The target is an addiction module antidote protein from Sphingobium: MMTIELTRFDAAAYLTEAEDQADLLAEALATGDVHVITQAIGIVARAHGMTELAQETGIKRQQLYRVLGPEGNPTLGTMLKLLPALGLRMRIEAAA

The starting nanobody, numbered sequentially along its chain, is: EVQLVESGGGLVQAGGSLRLSCVASGILVEKSVLAWYRQPPGNERDWVATIFLRFIRYADSVKGRFTVSRDNAKNTLYLQMNSLEPEDTATYYCWDFPYDIWGQGTLVTVSS

The two are predicted to dock like this:
Amino acid sequence: MMTIELTRFDAAAYLTEAEDQADLLAEALATGDVHVITQAIGIVARAHGMTELAQETGIKRQQLYRVLGPEGNPTLGTMLKLLPALGLRMRIEAAA
Amino acid sequence: EVQLVESGGGLVQAGGSLRLSCVASGILVEKSVLAWYRQPPGNERDWVATIFLRFIRYADSVKGRFTVSRDNAKNTLYLQMNSLEPEDTATYYCWDFPYDIWGQGTLVTVSS
């Protein structure tokens, strides 16, 4: 029941290292699929702590759950706020 | 609508093997965060394993004995359980994040 309790999944137990988090996001980004990418960011955000992330980014906690939820599609502007707060940065590489 | 249906539970002798299936609809298993949980009789649900893309994580109690896999053509998640012990007796559920959808569960009983 997503609307009642959001603590059922312990994202920290799933991803214990920042290196694993970065690898997950890189693999998700390589798919080019917004749903996959949003889910990956959602896992990393929950491992960080949604309340803490809301405070650090200035994004309302409810809006974080919405944009990183099952039907979310965070804007580029939202991503640019989230990634630094998560200890990550975006880098563009030329395709091989 | 997202639905998950578990099957493959049954009675098995200690040391035996069993494969559970979770057939998904409304989502693609290859693009989803999916997990196995189990609920021993009279206890709370315990996390067993999670899979997303190529990343798979297992609870310490099942590492080396249980393996998660997918068949994308059948849109099905599997749990291969080897070296089963009586402590593995539980109802096994598959679960989808972030939709927070559970299957109905499938009972596994491991006799000594």
């Amino acid at each position: 029941m997503m609307t009642i309790e959001l603590t059922r999944f312990d994202a920290a137990a799933y991803l214990t290292e920042a290196e694993d988090q970065a690898d997950l996001l890189a693999e998700a980004l390589a798919t080019g699929d917004v749903h996959v990418i949003t889910q990956a960011i959602g896992i990393v955000a929950r491992a960080h702590g949604m309340t803490e992330l809301a405070q650090e980014t200035g994004i309302k906690r409810q809006q974080l759950y919405r944009v990183l939820g099952p039907e979310g599609n965070p804007t580029l502007g939202t991503m640019l706020k989230l990634l630094p707060a998560l200890g990550l940065r975006m880098r563009i590489e030329a395709a091989a | 609508e997202v639905q998950l249906v578990e099957s493959g539970g049954g009675l098995v002798q200690a040391g035996g093997s069993l494969r559970l299936s979770c057939v998904a609809s409304g989502i693609l298993v290859e693009k989803s965060v999916l997990a196995w949980y189990r609920q021993p009789p009279g206890n709370e649900r315990d996390w067993v394993a999670t899979i997303f893309l190529r990343f798979i994580r297992y609870a310490d109690s099942v590492k080396g004995r249980f393996t998660v896999s997918r068949d994308n053509a059948k849109n099905t998640l599997y749990l291969q359980m080897n070296s089963l012990e009586p402590e593995d007796t539980a109802t096994y559920y598959c679960w989808d994040f972030p939709y927070d959808i559970w299957g109905q569960g499938t009972l596994v009983t491991v006799s000594s």

Every structure and binding outcome here is a computed prediction, and none has been measured experimentally.

What does F52G/Y99F do to the starting design, our first baseline? The binder's Phe52, in CDR2, nestles among target Leu24, Val36, Gln39, Ala40 and Ile43, while its Tyr99, in CDR3, touches target Pro70. The predicted effect is strongly negative, and no reliable binding pose emerges. Glycine probably leaves a largely hydrophobic pocket empty, though the two mutations are not tested apart.

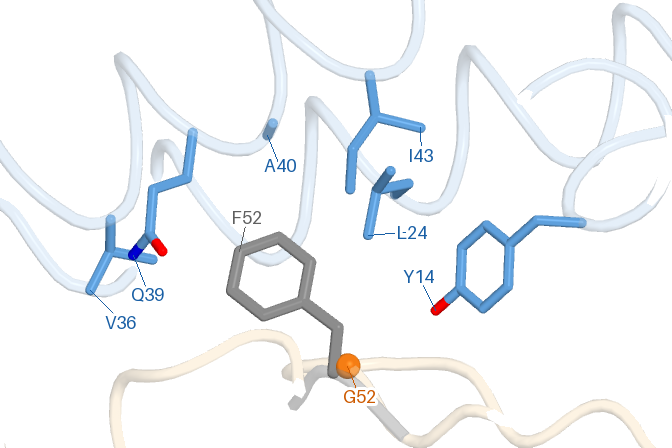
F52G laid onto the baseline pose near target Leu24, Val36 and Ile43, with the old side chain gray, the new one orange and target residues blue. Each close-up shows one of several predicted models, with close polar atoms joined by dashes; the description keeps to bonds found in a majority of the models.

How does T50G/Y99H compare, given that the binder's Thr50, in CDR2, rests against target Phe9 and Tyr14, and Tyr99 against Pro70? It ranks about level, so the baseline stays. Gly50 only grazes Phe9 and His99 makes no lasting contact, while binder Ala35 now meets Phe9. Neither original side chain seems essential.

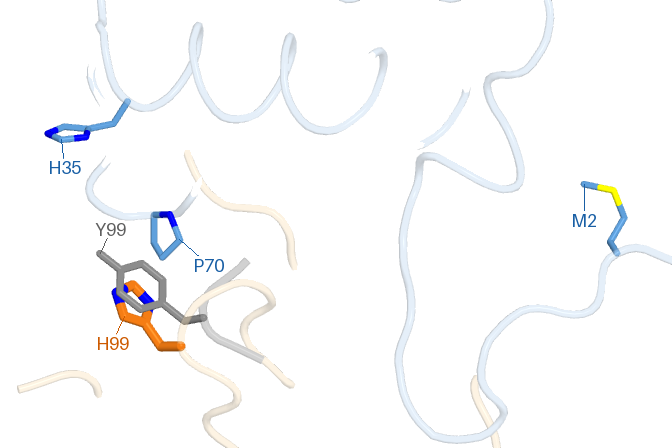
Y99H with target Met2, His35 and Pro70.

What happens with F52L/D100Y, which replaces the pocket phenylalanine and a CDR3 aspartate salt-bridged to target Arg8? The pair is predicted to be neutral and is not kept. The pose shifts: Leu52 touches target Leu24, Ala28 and Val36, Tyr100 hydrogen-bonds to target Arg46, and binder Glu44 takes over the bridge to Arg8. Leucine may suffice because it keeps the pocket contact hydrophobic, although the new interactions could be compensating.

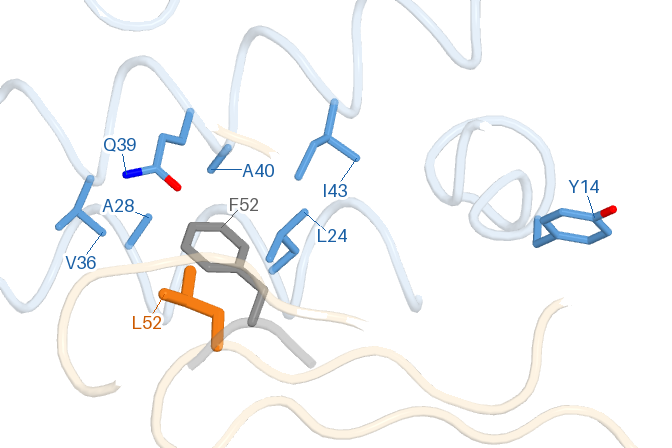
F52L with target Leu24, Ala28, Val36 and Ile43.

How does F52W/D100S fare, changing the same pocket residue and Arg8 partner? It scores far below the baseline, with no dependable pose. Since Asp100 was just replaced without a net cost, the likelier problem is a tryptophan too bulky for the pocket.

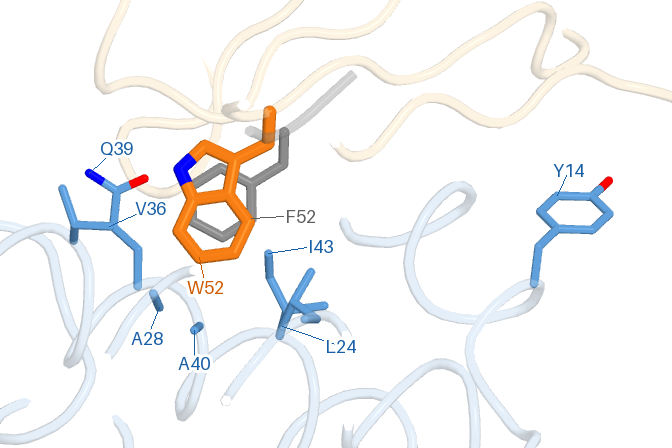
F52W with target Leu24, Val36, Ala40 and Ile43.

What is the effect of V33H/T50F/D100L? Binder Val33, in CDR1, touches target Gln39, Thr50 meets Phe9 and Tyr14, and Asp100 pairs with Arg8. The computed ranking hardly moves, and the baseline stands. His33 reaches target Ala11 and Ile43, Phe50 lies against Ala11, Tyr14 and Leu15, and Leu100 finds Ile4. Binder Arg57 loses its hold on Tyr14, so gains and losses may cancel.

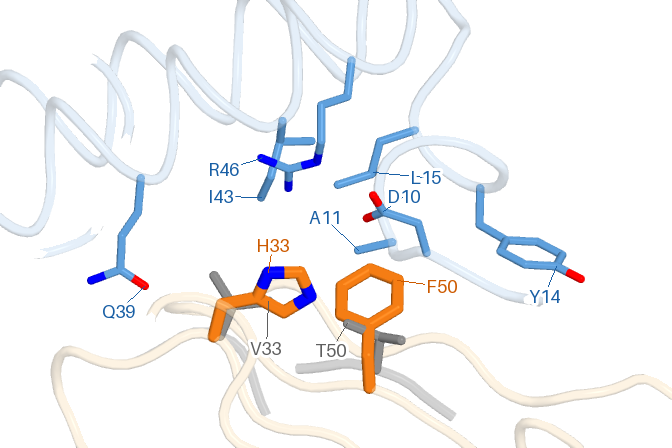
V33H/T50F with target Ala11, Tyr14, Leu15, Gln39 and Ile43.

Where does K31Y/L53Y/P98L rank? Binder Lys31 salt-bridges to target Asp33, touches Val36 and hydrogen-bonds through its backbone to Gln39. Leu53 contacts target Glu27, Ala28 and Val36, and Pro98 contacts Gln39 and Pro70. The candidate scores about even with the baseline and is set aside. In a shifted pose, Tyr31 meets target Thr31 and Val36, Tyr53 hydrogen-bonds to Glu27, and Leu98 adds Gly69. Binder Phe52 slips away from Val36, Gln39 and Ala40, which may offset these additions.

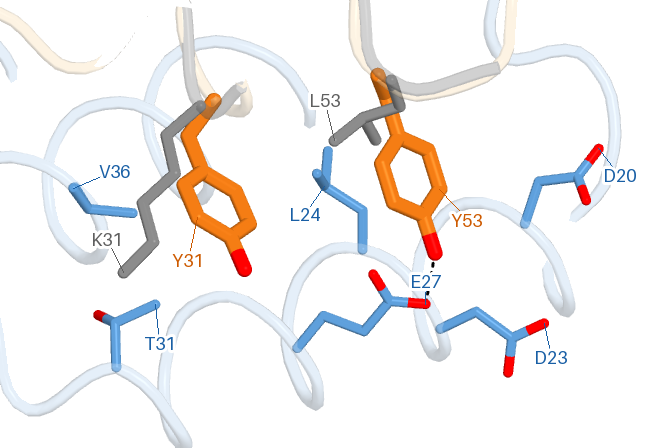
L53Y/K31Y near target Leu24, Glu27, Thr31 and Val36, with the old binder laid onto the new pose.

What does S32N do to a CDR1 position that only brushes target Gln39? The predicted effect is positive, and this candidate becomes the baseline. Asn32 hydrogen-bonds to target His35, which binder Pro98 now touches too. The longer amide side chain probably reaches a polar partner that serine could not.

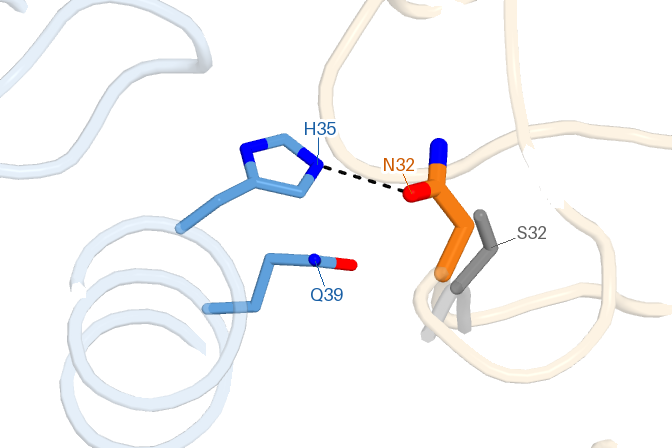
S32N with target His35 and Gln39.

What about F52Y, which adds a hydroxyl to the binder ring sitting among target Leu24, Val36, Gln39, Ala40 and Ile43? It ranks far worse and is dropped. Tyr52 remains in the pocket and hydrogen-bonds to the backbone of Val36, but binder Thr50 and Trp95 lose target Phe9, and Phe55 loses its backbone bond to Tyr14. Accommodating the hydroxyl seems to disturb the surrounding fit by more than a hydrogen bond repays.

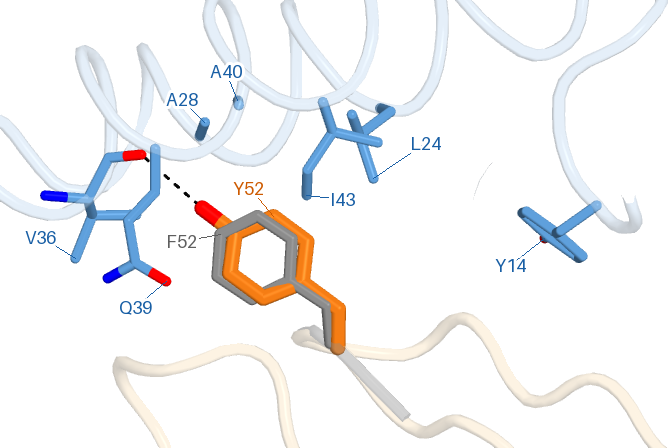
F52Y with target Leu24, Val36, Ala40 and Ile43.

How does R57F/P98L/Y99F perform? In the baseline, binder Arg57 leans on target Tyr14, Pro98 touches His35, Gln39 and Pro70, and Tyr99 touches Pro70 and hydrogen-bonds to Glu71. The combination is predicted to be beneficial, and all three mutations carry forward. Phe57 covers target Ala11, Tyr14 and Leu15, Leu98 lies along Gln39, Gly69 and Pro70, and Phe99 keeps Pro70. Burying more nonpolar surface plausibly outweighs the lost hydrogen bonds, including that of Asn32 to His35, but no single mutation can take the credit.

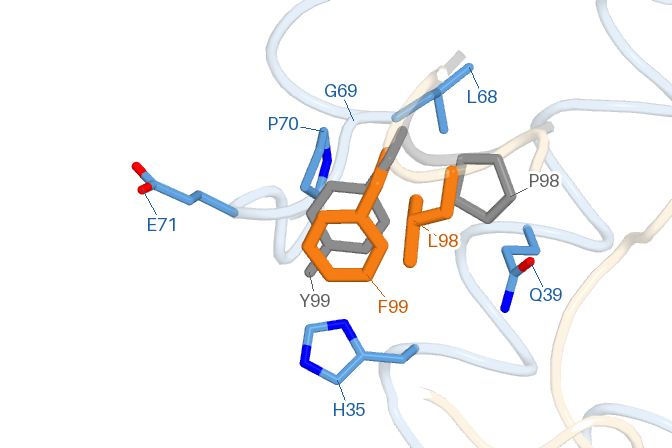
P98L/Y99F with target His35, Gln39, Gly69, Pro70 and Glu71.

What follows from K31D/F52N/F55Y? Binder Lys31 pairs with target Asp33, Phe52 fills the pocket, and Phe55 lies against target Asp23, Leu24 and Glu27. The result is computed to be highly unfavorable, without a trustworthy pose, so the baseline holds. Asp31 would face a like charge and Asn52 would put a polar amide in hydrophobic surroundings, and either could be responsible.

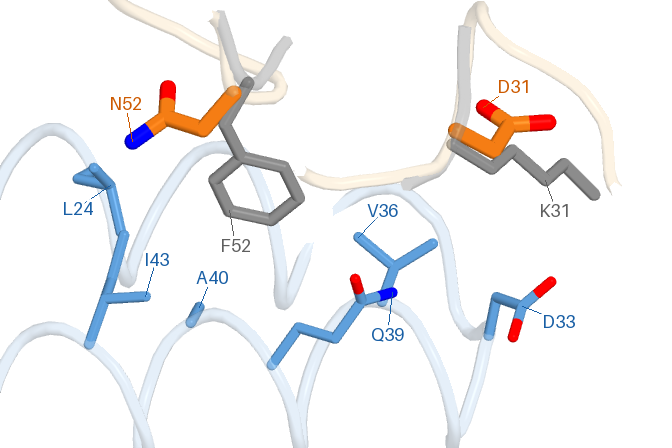
F52N/K31D laid onto the baseline pose near target Leu24, Asp33, Val36 and Ile43.

How does L53F/R54I/L98F compare? Binder Leu53 touches target Glu27, Ala28 and Val36, Arg54 holds Glu27 by a salt bridge and a backbone hydrogen bond, and Leu98 meets Gln39, Gly69 and Pro70. This candidate scores far below the baseline and is discarded. Phe98 spreads onto target His35, Thr38 and Leu68, but Phe53 touches only Glu27 and Thr31, and Ile54 cannot pair with the Glu27 charge. A looser CDR2 grip may explain the drop despite the broader CDR3 contact.

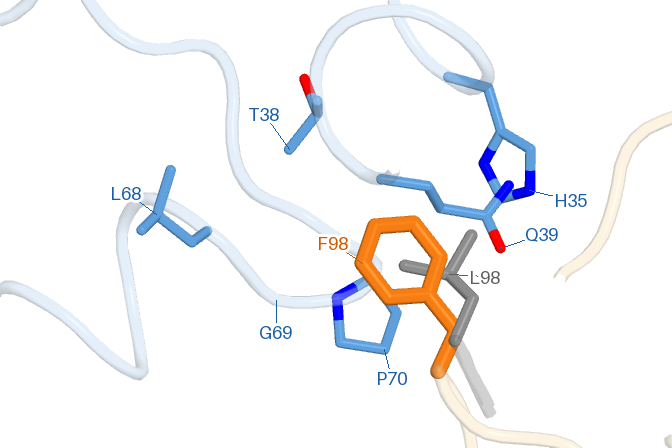
L98F with target His35, Thr38, Gln39, Leu68, Gly69 and Pro70.

What does L53F/F97Q/L98Y do? Besides the same two leucines, it replaces binder Phe97, which rests on target Thr7, Ile43 and Arg46. The predicted effect is sharply negative, leaving the baseline in place. Phe53 retains the leucine's partners and adds target Leu24, and Tyr98 hydrogen-bonds to the Gly69 backbone. Gln97, however, only skims the target, and the bridge from binder Lys31 to Asp33 disappears. Losing the ring at 97 is a plausible cause, though it is not isolated.

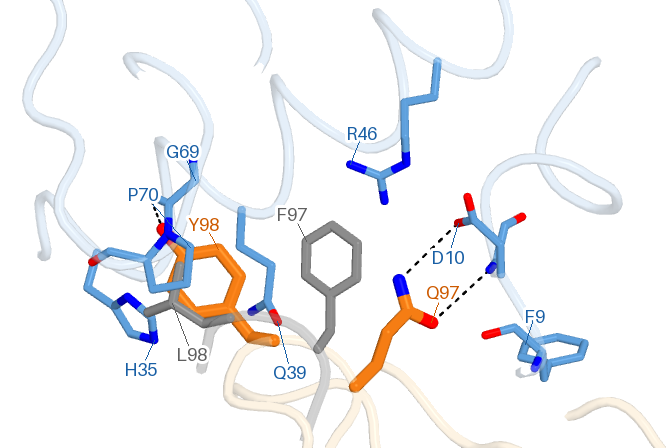
L98Y/F97Q with target Phe9, His35, Arg46, Gly69 and Pro70.

And T50E/L53F/L98Y, which again changes those leucines, along with a binder threonine that now just grazes target Phe9 and Ala11? It is predicted to be strongly deleterious, yields no convincing pose and is not kept. Glu50 would bring a charge to a nonpolar patch. Yet every candidate combining Phe53 with an aromatic residue at 98 has ranked far worse, so those mutations remain suspects too.

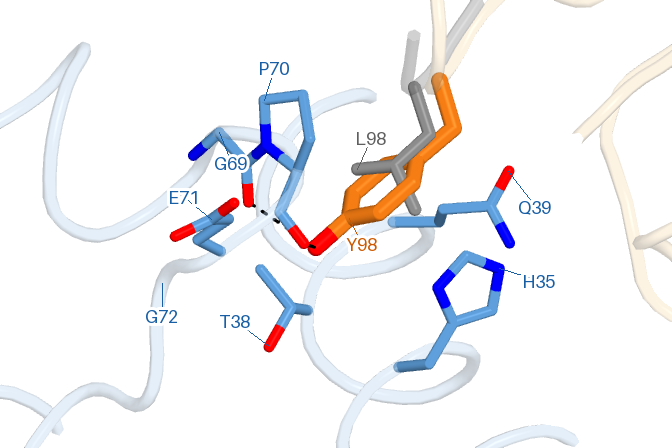
L98Y with target His35, Thr38, Gln39, Gly69 and Pro70.

What changes with L53I alone, at the binder position touching target Glu27, Ala28 and Val36? The mutation is predicted to be neutral, and leucine stays. Ile53 touches only Glu27, and binder Arg54 loses its backbone hydrogen bond to that residue while keeping the salt bridge. Those lost contacts apparently matter little.

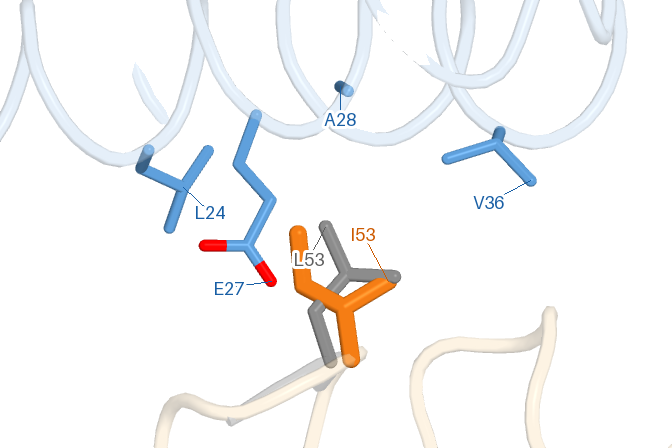
L53I with target Leu24, Glu27, Ala28 and Val36.

How does L34M/T50A fare, when binder Leu34, in CDR1, has no consistent target contact and Thr50 only brushes target Phe9 and Ala11? It ranks better and becomes the baseline. Met34 also stays off the target, while Ala50 settles against Phe9. Binder Val33 trades Gln39 for Phe9, and Asn32 regains its bond to His35. A small nonpolar side chain may let Phe9 sit more snugly, but Met34 could also help from within the fold.

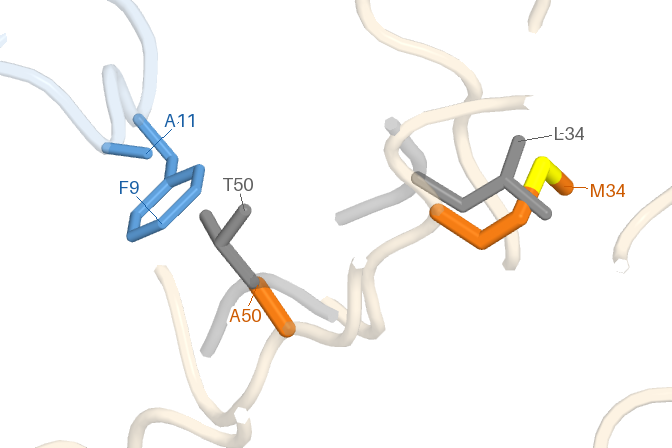
T50A/L34M with target Phe9 and Ala11.

What is the effect of N32E/F52R/R54Y, which replaces the binder's hydrogen-bond partner for target His35, its pocket ring and its salt bridge to Glu27? The computed effect is very unfavorable, and no credible pose appears. Arginine would carry a charge into the hydrophobic pocket and tyrosine would give up the ion pair, though the individual costs cannot be separated.

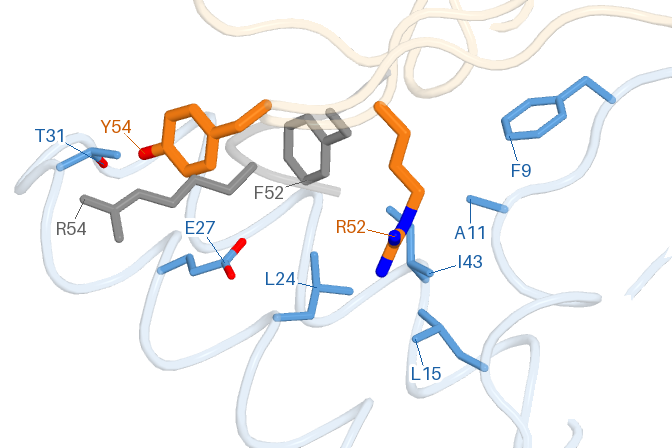
F52R/R54Y with target Leu24, Glu27, Thr31 and Ile43.

The best design overall is therefore the baseline carrying S32N/L34M/T50A/R57F/P98L/Y99F. It ranks far better than the start and has a confidently predicted interface.

Its sequence is: EVQLVESGGGLVQAGGSLRLSCVASGILVEKNVMAWYRQPPGNERDWVAAIFLRFIFYADSVKGRFTVSRDNAKNTLYLQMNSLEPEDTATYYCWDFLFDIWGQGTLVTVSS

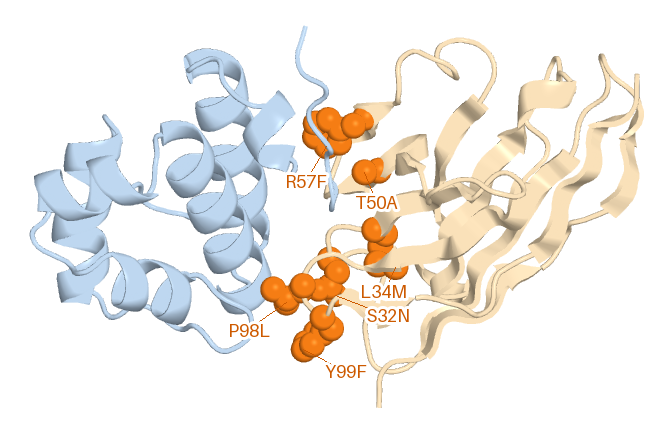
The whole final complex, with the target pale blue, the binder pale orange and side chains that differ from the start as orange spheres.

Above all, the predictions favor phenylalanine at binder position 52, in the pocket formed by target Leu24, Val36, Gln39, Ala40 and Ile43. Leucine is tolerated in one combination, but tyrosine alone is very costly, and every candidate with glycine, tryptophan, asparagine or arginine there loses a reliable pose.

They also favor nonpolar cover over target Phe9, Ala11, Tyr14 and Leu15. Binder Phe57 spans this patch, with Val33, Trp47, Ala50, Trp95 and Phe97 gathered around Phe9, and Phe55 linking Leu15 to Leu24. Leucine at 98 suits the surface by target Gln39 and Pro70, and leucine or isoleucine serves at 53.

Around these patches, the favored design matches polar partners: binder Asn32 with target His35, Lys31 with Asp33, Arg54 with Glu27 and Asp100 with Arg8. Of these, only Asn32 is shown to help on its own, and Asp100 appears replaceable. On evidence from combined mutations, the predictions disfavor acids at 31 and 50, glutamine at 97, removing Arg54, and pairing Phe53 with an aromatic residue at 98. Extra contacts do not seem to pay when they come at the expense of the central hydrophobic fit.